# A nanobody interface on 2-amino-4-hydroxy-6-hydroxymethyldihydropteridine diphosphokinase

A lysine, with its long aliphatic stem and charged tip, projects from a helix between an aspartate and an isoleucine. This helix and nearby loops and strands form the binding site on the target, 2-amino-4-hydroxy-6-hydroxymethyldihydropteridine diphosphokinase from Chloroflexota, an enzyme of folate biosynthesis. All structures and binding effects described here are predictions, and none has been measured.

Target sequence: MIYLSLGSNLNDRFGNLQRAVDELQKHIKITALSPVFATQPWGDTDQPPFLNICVAAKSELAPHDLLDRIKTIEIEMGRQPSRHWGPRLIDIDILFYDKLVLRDEELTIPHPHLAERAFVLAPLAVIIPDFRHPQTGLSVQEMLEQVDLSSVERMVEMPFPTGHLEAV

Starting nanobody (VHH) sequence: EVQLVESGGGLVQPGGSLRLSCAASGFTFSSSSMSWVRQAPGKGLEWIGRISSSLITNYNPSLQSLVTISRDNSKNTLYLQMNSLRAEDTATYYCARWRLQHDDLDYWGQGTTVTVSS

In silico complex, binder last:
Amino acid sequence: MIYLSLGSNLNDRFGNLQRAVDELQKHIKITALSPVFATQPWGDTDQPPFLNICVAAKSELAPHDLLDRIKTIEIEMGRQPSRHWGPRLIDIDILFYDKLVLRDEELTIPHPHLAERAFVLAPLAVIIPDFRHPQTGLSVQEMLEQVDLSSVERMVEMPFPTGHLEAV
Amino acid sequence: EVQLVESGGGLVQPGGSLRLSCAASGFTFSSSSMSWVRQAPGKGLEWIGRISSSLITNYNPSLQSLVTISRDNSKNTLYLQMNSLRAEDTATYYCARWRLQHDDLDYWGQGTTVTVSS
Repeated sequence: MIYLSLGSNLNDRFGNLQRAVDELQKHIKITALSPVFATQPWGDTDQPPFLNICVAAKSELAPHDLLDRIKTIEIEMGRQPSRHWGPRLIDIDILFYDKLVLRDEELTIPHPHLAERAFVLAPLAVIIPDFRHPQTGLSVQEMLEQVDLSSVERMVEMPFPTGHLEAV
Repeated sequence: EVQLVESGGGLVQPGGSLRLSCAASGFTFSSSSMSWVRQAPGKGLEWIGRISSSLITNYNPSLQSLVTISRDNSKNTLYLQMNSLRAEDTATYYCARWRLQHDDLDYWGQGTTVTVSS
């Protein structure tokens, strides 16, 4: 079982999440989708909120092949590799790959920042509250209880990202 | 300690072809995703494409018909093949390492200049 975080804060944010899920389904078997959550931007300004979901899936792709597939999807959706140029429509991050612990120059699994990110933990806790982090032993629910949720809101009136999957 | 050194630039006539090389050292090249970027005189950076450690390639759609990216992991070398060159392809060409999970180009070469002119 693999668990992914998807986020968008540019253009048609909900449409971007739907398109990313549809592209992922061509290569992995999605088994659960979280509700959509909105995350207010830090301190700054008038930027629109991020929309975030988490995805549970089964995959026969090895971890690095999964990462390459994810980056291909992001590039095809218009993302270019630079913090200073090119629009960014979608972010797809690997949170967990079963109970694997991996760290090399290109990939760290579990994701190195997931336990500090309310916009990851809130949707993730809807689908896998009892899953334990393989390094810390904390459940997703326990990690959620340790973060500030004041900037994160569940968007109960937004349609689910894909019409082919039911929300868990 | 990470070093990227481009070579193979120079003067080429319109319609010509050129192959650029990028010699890499100071990191595990065979495990890294690599990218080519160019900058025309007085213009911004333009991403050309990338090649992953698994040989998956992606290209800027506007350049896809002109370029091919390849790598030789036994020689720690990245390549850019360019065909049917035009005057607008005159630029400095850079290789860079792409940290996929961090989504940034963290190390860059000094660049090699390509001039397309009769």

Residues are numbered sequentially along each chain, not by an antibody scheme. Each trial makes one binder mutation in the best design so far and is compared with that design.

## CDR1 and the acidic loop

Trial 1 makes F27Y in CDR1, and predicted binding is essentially unchanged. Phenylalanine only grazes target Glu105, and tyrosine finds no lasting contact, so the added hydroxyl appears to have little to offer. Phenylalanine stays.

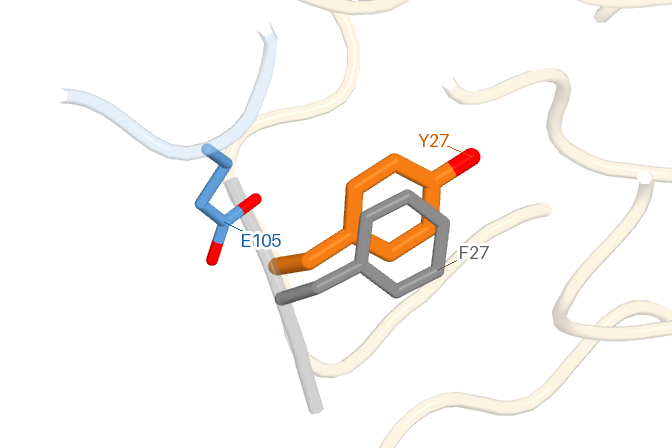
F27Y beside target Glu105, with the old side chain in gray, the new one in orange and target residues in blue. These views use one predicted model apiece and draw its polar contacts as dashes; the description keeps to bonds found in a majority of the models.

With S33H, also in CDR1, trial 2 is expected to give a weaker binder. Serine lightly touches target Glu106, whereas the histidine variant cannot be placed reliably. The ring may need more room than is available.

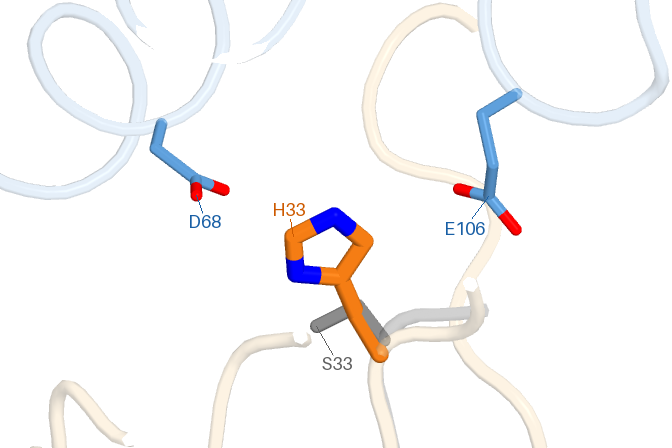
S33H with target Asp68 and Glu106.

## The helix face and its neighbors

Trial 3 introduces R50N in CDR2, and predicted binding is stronger. Arginine forms a salt bridge with target Asp68, hydrogen-bonds to Thr72 and rests against Ile75, while asparagine merely brushes Ile75. However, binder Asn58 now packs against and hydrogen-bonds to target Thr72, and binder Ser53 gains a hydrogen bond to target Glu106. Removing the long side chain may let its neighbors settle more favorably. R50N is carried forward.

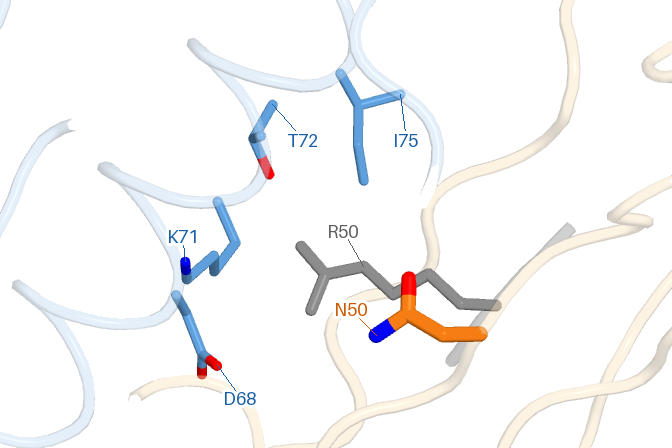
R50N with target Asp68, Lys71, Thr72 and Ile75.

In trial 4, the CDR3 mutation W98F weakens predicted binding. Tryptophan lies against target Ile75 and Pro81, but the smaller phenylalanine only skims Pro81. Hydrogen bonds gained elsewhere with target Glu106 apparently fail to offset the lost nonpolar packing.

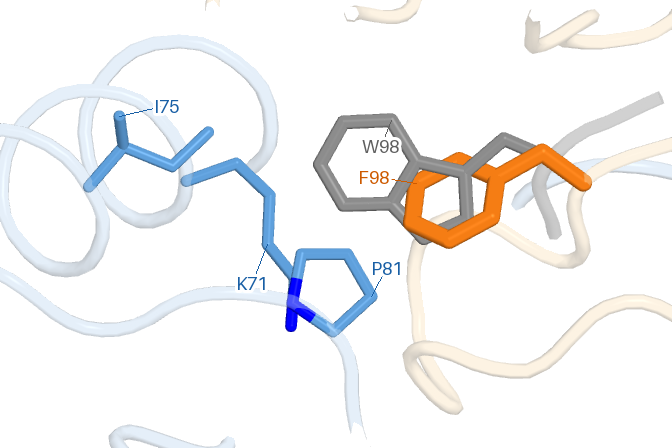
W98F with target Lys71, Ile75 and Pro81.

Trial 5 places S33I in CDR1, and predicted binding is much weaker. The serine backbone at this stage hydrogen-bonds to target Glu106, while the isoleucine variant has no dependable bound arrangement. Together with the histidine result, this suggests a need for a small residue.

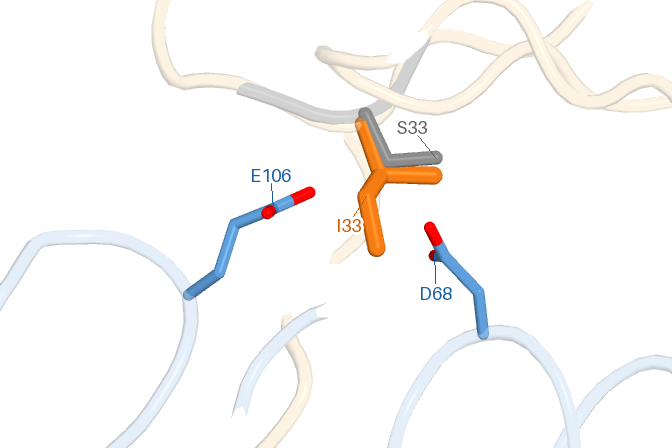
S33I laid onto the earlier design's pose, with target Asp68 and Glu106.

The CDR3 mutation L100P, in trial 6, is expected to make a stronger binder. Proline keeps leucine's packing against target Leu67 and Lys71 and the backbone hydrogen bond to Lys71, and it also meets Glu106. Binder Ser33 and Ser53 add hydrogen bonds to that glutamate, although binder Trp98 leaves target Ile75. Proline's ring restricts the backbone and may hold the loop in a suitable shape. L100P is retained.

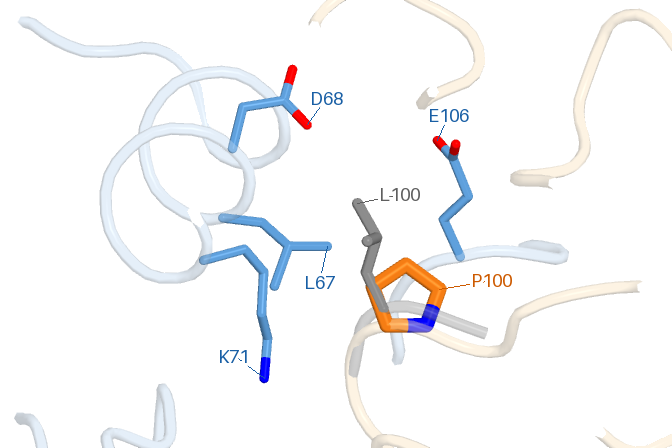
L100P with target Leu67, Asp68, Lys71 and Glu106.

Trial 7 makes P100Y, and predicted binding is weaker. Tyrosine preserves proline's contacts and adds packing and a hydrogen bond with target Asp68. Other contacts form nearby, but binder Ser33 loses a hydrogen bond to target Glu106, and binder Trp98 separates from target Lys71. The gains may not repay these losses and the added backbone freedom.

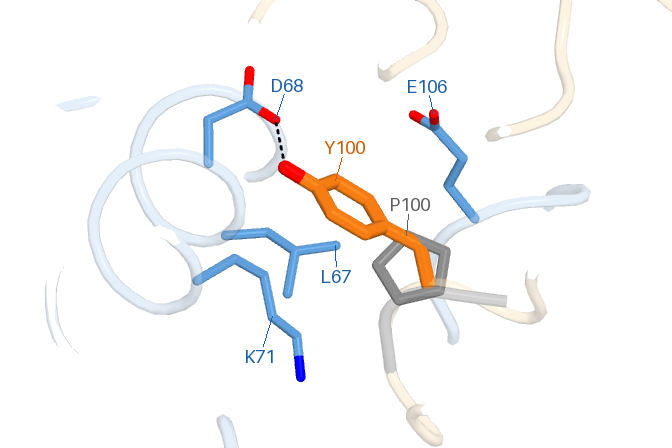
P100Y with target Leu67, Asp68, Lys71 and Glu106.

With P100H in trial 8, predicted binding is much weaker. Histidine also hydrogen-bonds to target Asp68, but this position loses its backbone bond to Lys71. Despite gains elsewhere, packing disappears between binder Trp98 and target Lys71, and between binder Gln101 and target Thr108. The larger ring plausibly changes how CDR3 sits.

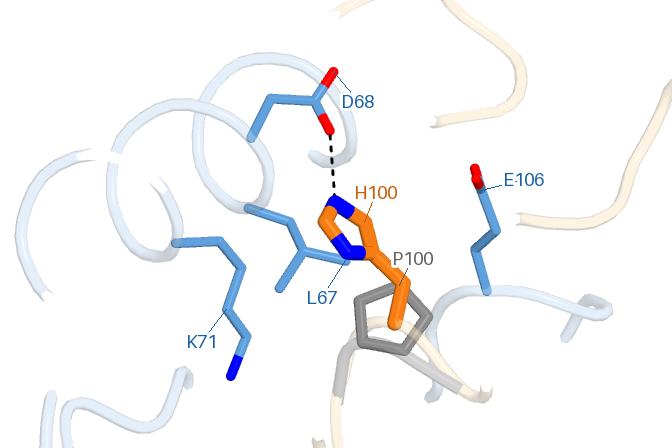
P100H with target Leu67, Asp68, Lys71 and Glu106.

Trial 9 brings N58L to CDR2, giving what is expected to be a much weaker binder. Leucine still covers target Thr72 and Ile75 and reaches Lys71, but it cannot reproduce asparagine's hydrogen bond to Thr72. Binder framework residues Trp47 and Trp108 also lose contact with target Gln80 and Arg83, respectively. The amide may therefore help orient the whole nanobody.

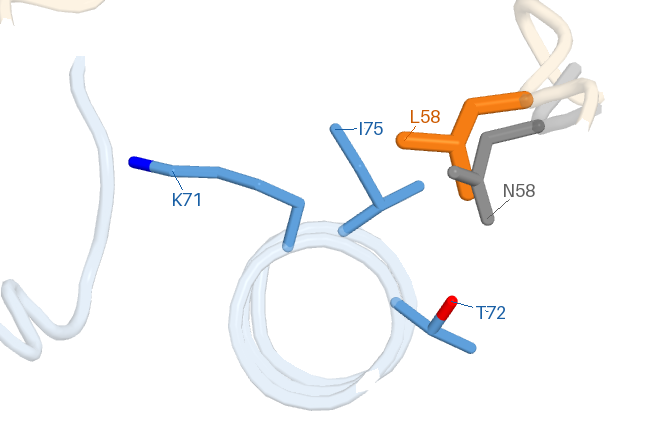
N58L with target Lys71, Thr72 and Ile75.

## CDR3 between the strand and the arginine-bearing loop

Trial 10 introduces Q101F in CDR3, and predicted binding is much weaker. Glutamine lies along target Leu107 and Thr108 and hydrogen-bonds to the Thr108 backbone. A phenyl ring cannot make that bond, a possible cause, although the variant's placement is too uncertain to confirm it.

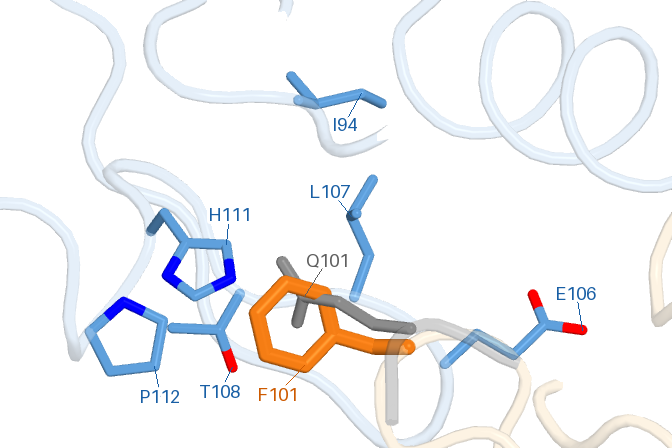
Q101F with target residues including Glu106, Leu107 and Thr108.

Trial 11 introduces D103W in CDR3, and predicted binding is stronger. Aspartate forms salt bridges with target Arg79 and Arg88. Tryptophan instead spreads across target Lys71, Glu74, Ile75, Arg79, Gln80 and Pro81, with a hydrogen bond to Glu74. Charged residues have aliphatic stems that can support an aromatic ring, and this packing appears to outweigh both the salt bridges and binder Gln101's lost packing against target Thr108. D103W joins the best design so far.

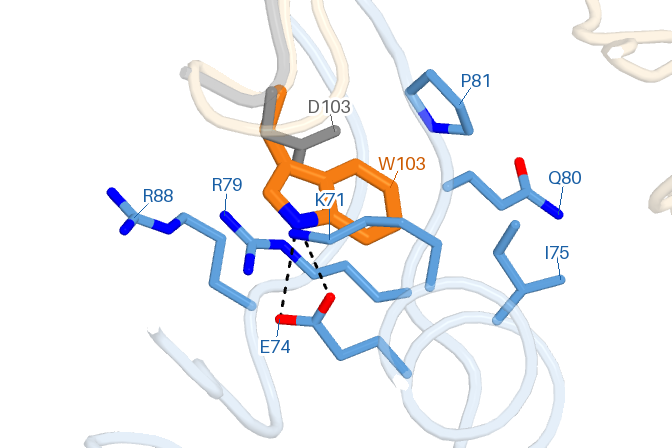
D103W with target Lys71, Glu74, Ile75, Arg79, Gln80, Pro81 and Arg88.

## Contacts with the acidic side chains

In trial 12, S52N in CDR2 is expected to yield a much weaker binder. The serine hydroxyl hydrogen-bonds to target Asp68, whereas the asparagine variant gives no trustworthy complex. The longer amide may not fit the spacing of that bond.

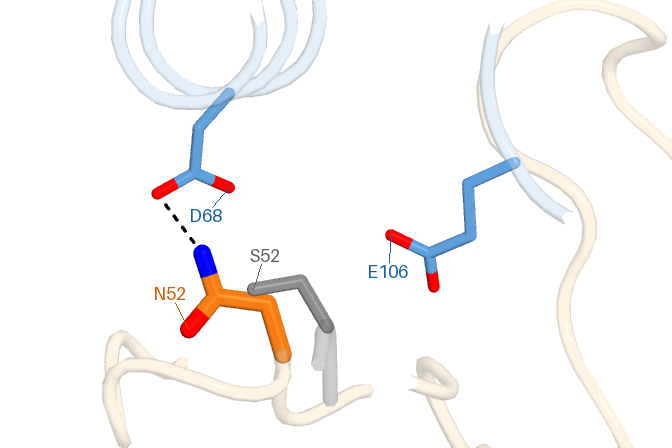
S52N with target Asp68 and Glu106.

Trial 13 makes S52D, and predicted binding is again much weaker, with no reliable placement. Aspartate removes the hydrogen-bond donor and would bring negative charge toward target Asp68. Because neutral asparagine also fares poorly, size probably matters apart from any repulsion.

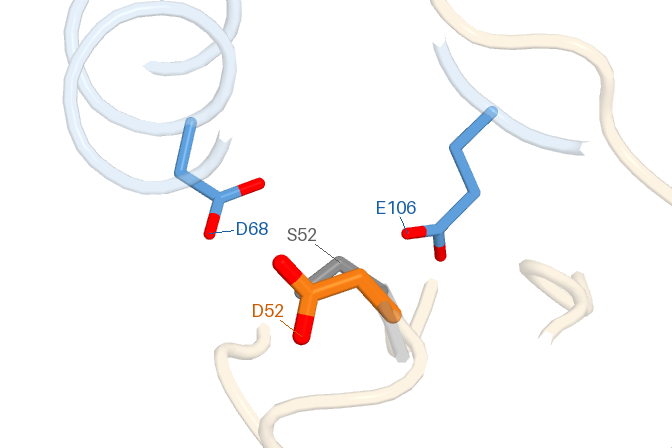
S52D with target Asp68 and Glu106.

The CDR3 mutation R97K, in trial 14, greatly weakens predicted binding. Arginine forms a salt bridge with target Glu105 in the starting design but by now hardly reaches it. Lysine keeps the charge, yet its complex cannot be modelled with confidence. The contacts do not explain so large an effect.

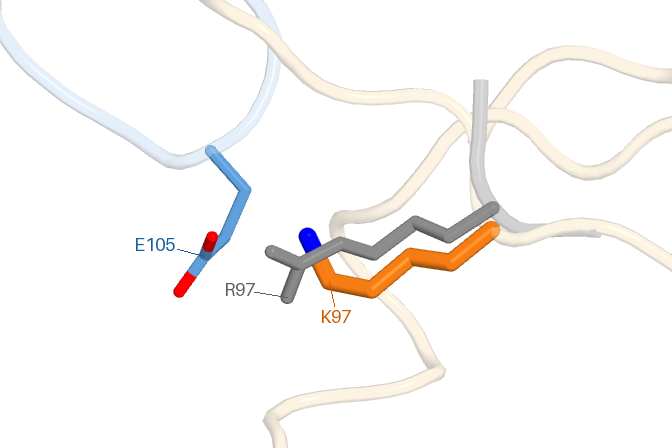
R97K laid onto the earlier design's pose, with target Glu105.

## Along the helix and its two ends

Trial 15 makes W103Q in CDR3, and the result is expected to be a much weaker binder. Glutamine keeps a hydrogen bond to target Glu74 but none of tryptophan's broad packing. This points to the ring's surface as the main contribution.

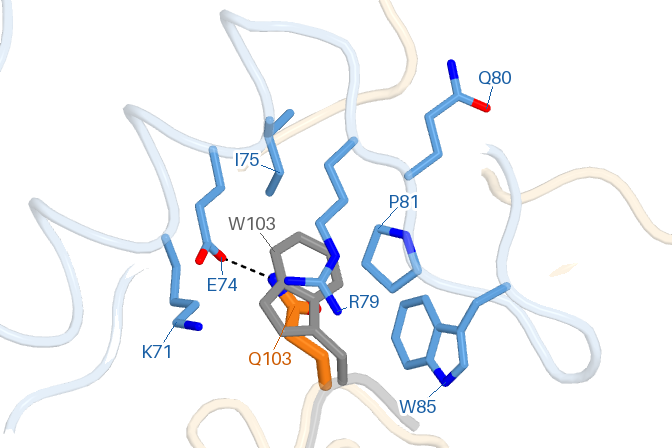
W103Q with target residues including Glu74, Ile75, Arg79 and Pro81.

For S53Y in CDR2, trial 16 predicts weaker binding. Serine hydrogen-bonds to target Glu106 through both backbone and side chain. Tyrosine trades these bonds for packing against target His64 and Glu106 and a hydrogen bond to His64. Binder Ser54 gains a bond to target Asp68, while binder Ser31 leaves target Glu105. The close polar grip on the glutamate seems more valuable than the extra reach.

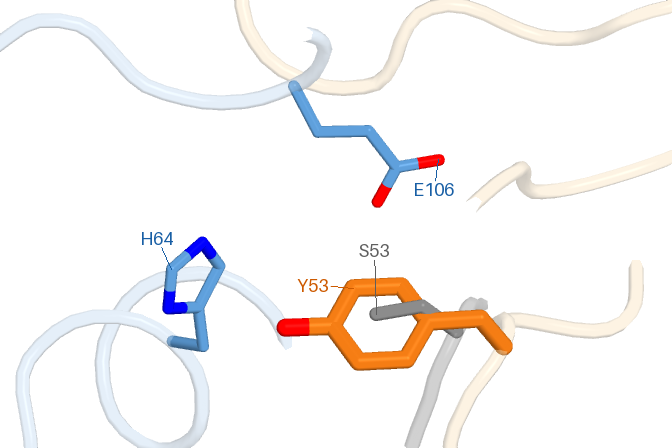
S53Y with target His64 and Glu106.

Trial 17 places W103H in CDR3, and predicted binding is weaker. Histidine hydrogen-bonds to target Lys71, Arg79 and Asp93, but of tryptophan's packing partners it retains only Arg79. As with glutamine, polar contacts apparently cannot replace the indole's coverage.

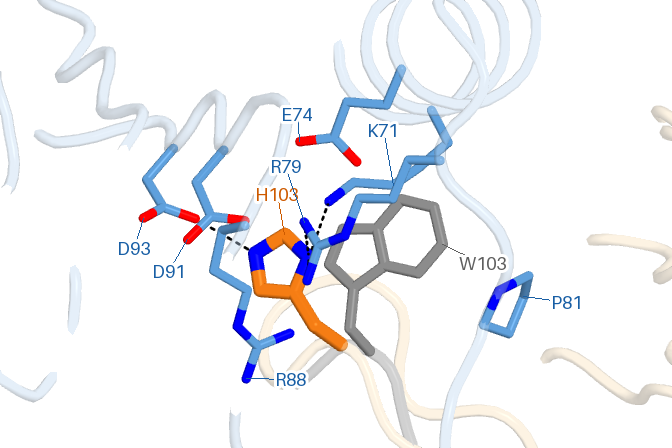
W103H with target residues including Lys71, Glu74, Arg79 and Asp93.

With P100K in CDR3, trial 18 is expected to give a much weaker binder. Lysine forms salt bridges with target Asp68 and Glu106 and keeps the Leu67 and Lys71 contacts. However, proline's packing against Glu106 is lost, as are binder Ser53's backbone bond to that residue and binder Ser31's contact with target Glu105. Loop shape again seems to matter more than added polar bonds.

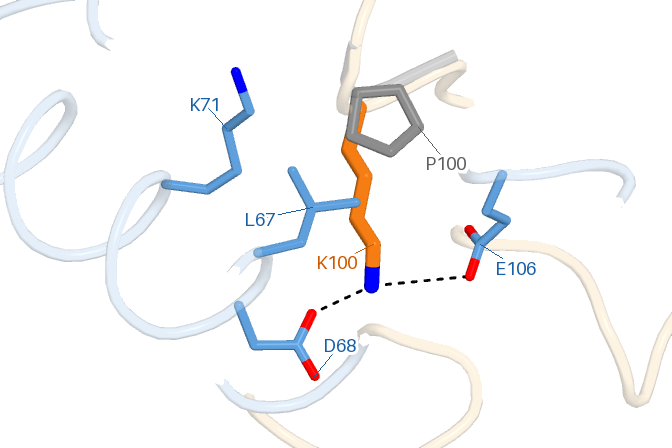
P100K with target Leu67, Asp68, Lys71 and Glu106.

## The whole interface

The best design overall carries R50N+L100P+D103W. Its predicted binding is much stronger than that of the starting nanobody, and its interface is modelled with moderate confidence.

Final sequence: EVQLVESGGGLVQPGGSLRLSCAASGFTFSSSSMSWVRQAPGKGLEWIGNISSSLITNYNPSLQSLVTISRDNSKNTLYLQMNSLRAEDTATYYCARWRPQHWDLDYWGQGTTVTVSS

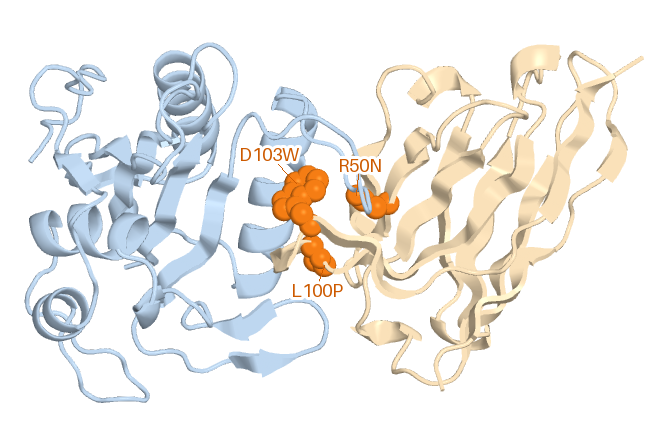
The final complex, with the target in pale blue, the binder in pale orange and the side chains of R50N+L100P+D103W as orange spheres.

The predictions favor a CDR3 that packs closely around target Lys71. On the binder, this means tryptophan at 98, compact and rigid proline at 100, and tryptophan at 103 to span the target helix and the loop from Arg79 to Pro81. Binder Gln101 supplies a hydrogen bond to the target strand, and arginine is preferred to lysine at binder position 97 for reasons that remain unclear.

In CDR1 and CDR2, the predictions favor small polar side chains: serines at 33 and 53 for target Glu106, serine at 52 for target Asp68, asparagine at 58 for target Thr72, and asparagine over arginine at 50. They argue against enlarging those serines, replacing the amides at 58 and 101 with nonpolar groups, or shrinking the CDR3 tryptophans. Although the site is rich in charged residues, salt bridges alone are a poor guide: at binder positions 50, 100 and 103, an uncharged residue gives stronger predicted binding than one that forms them.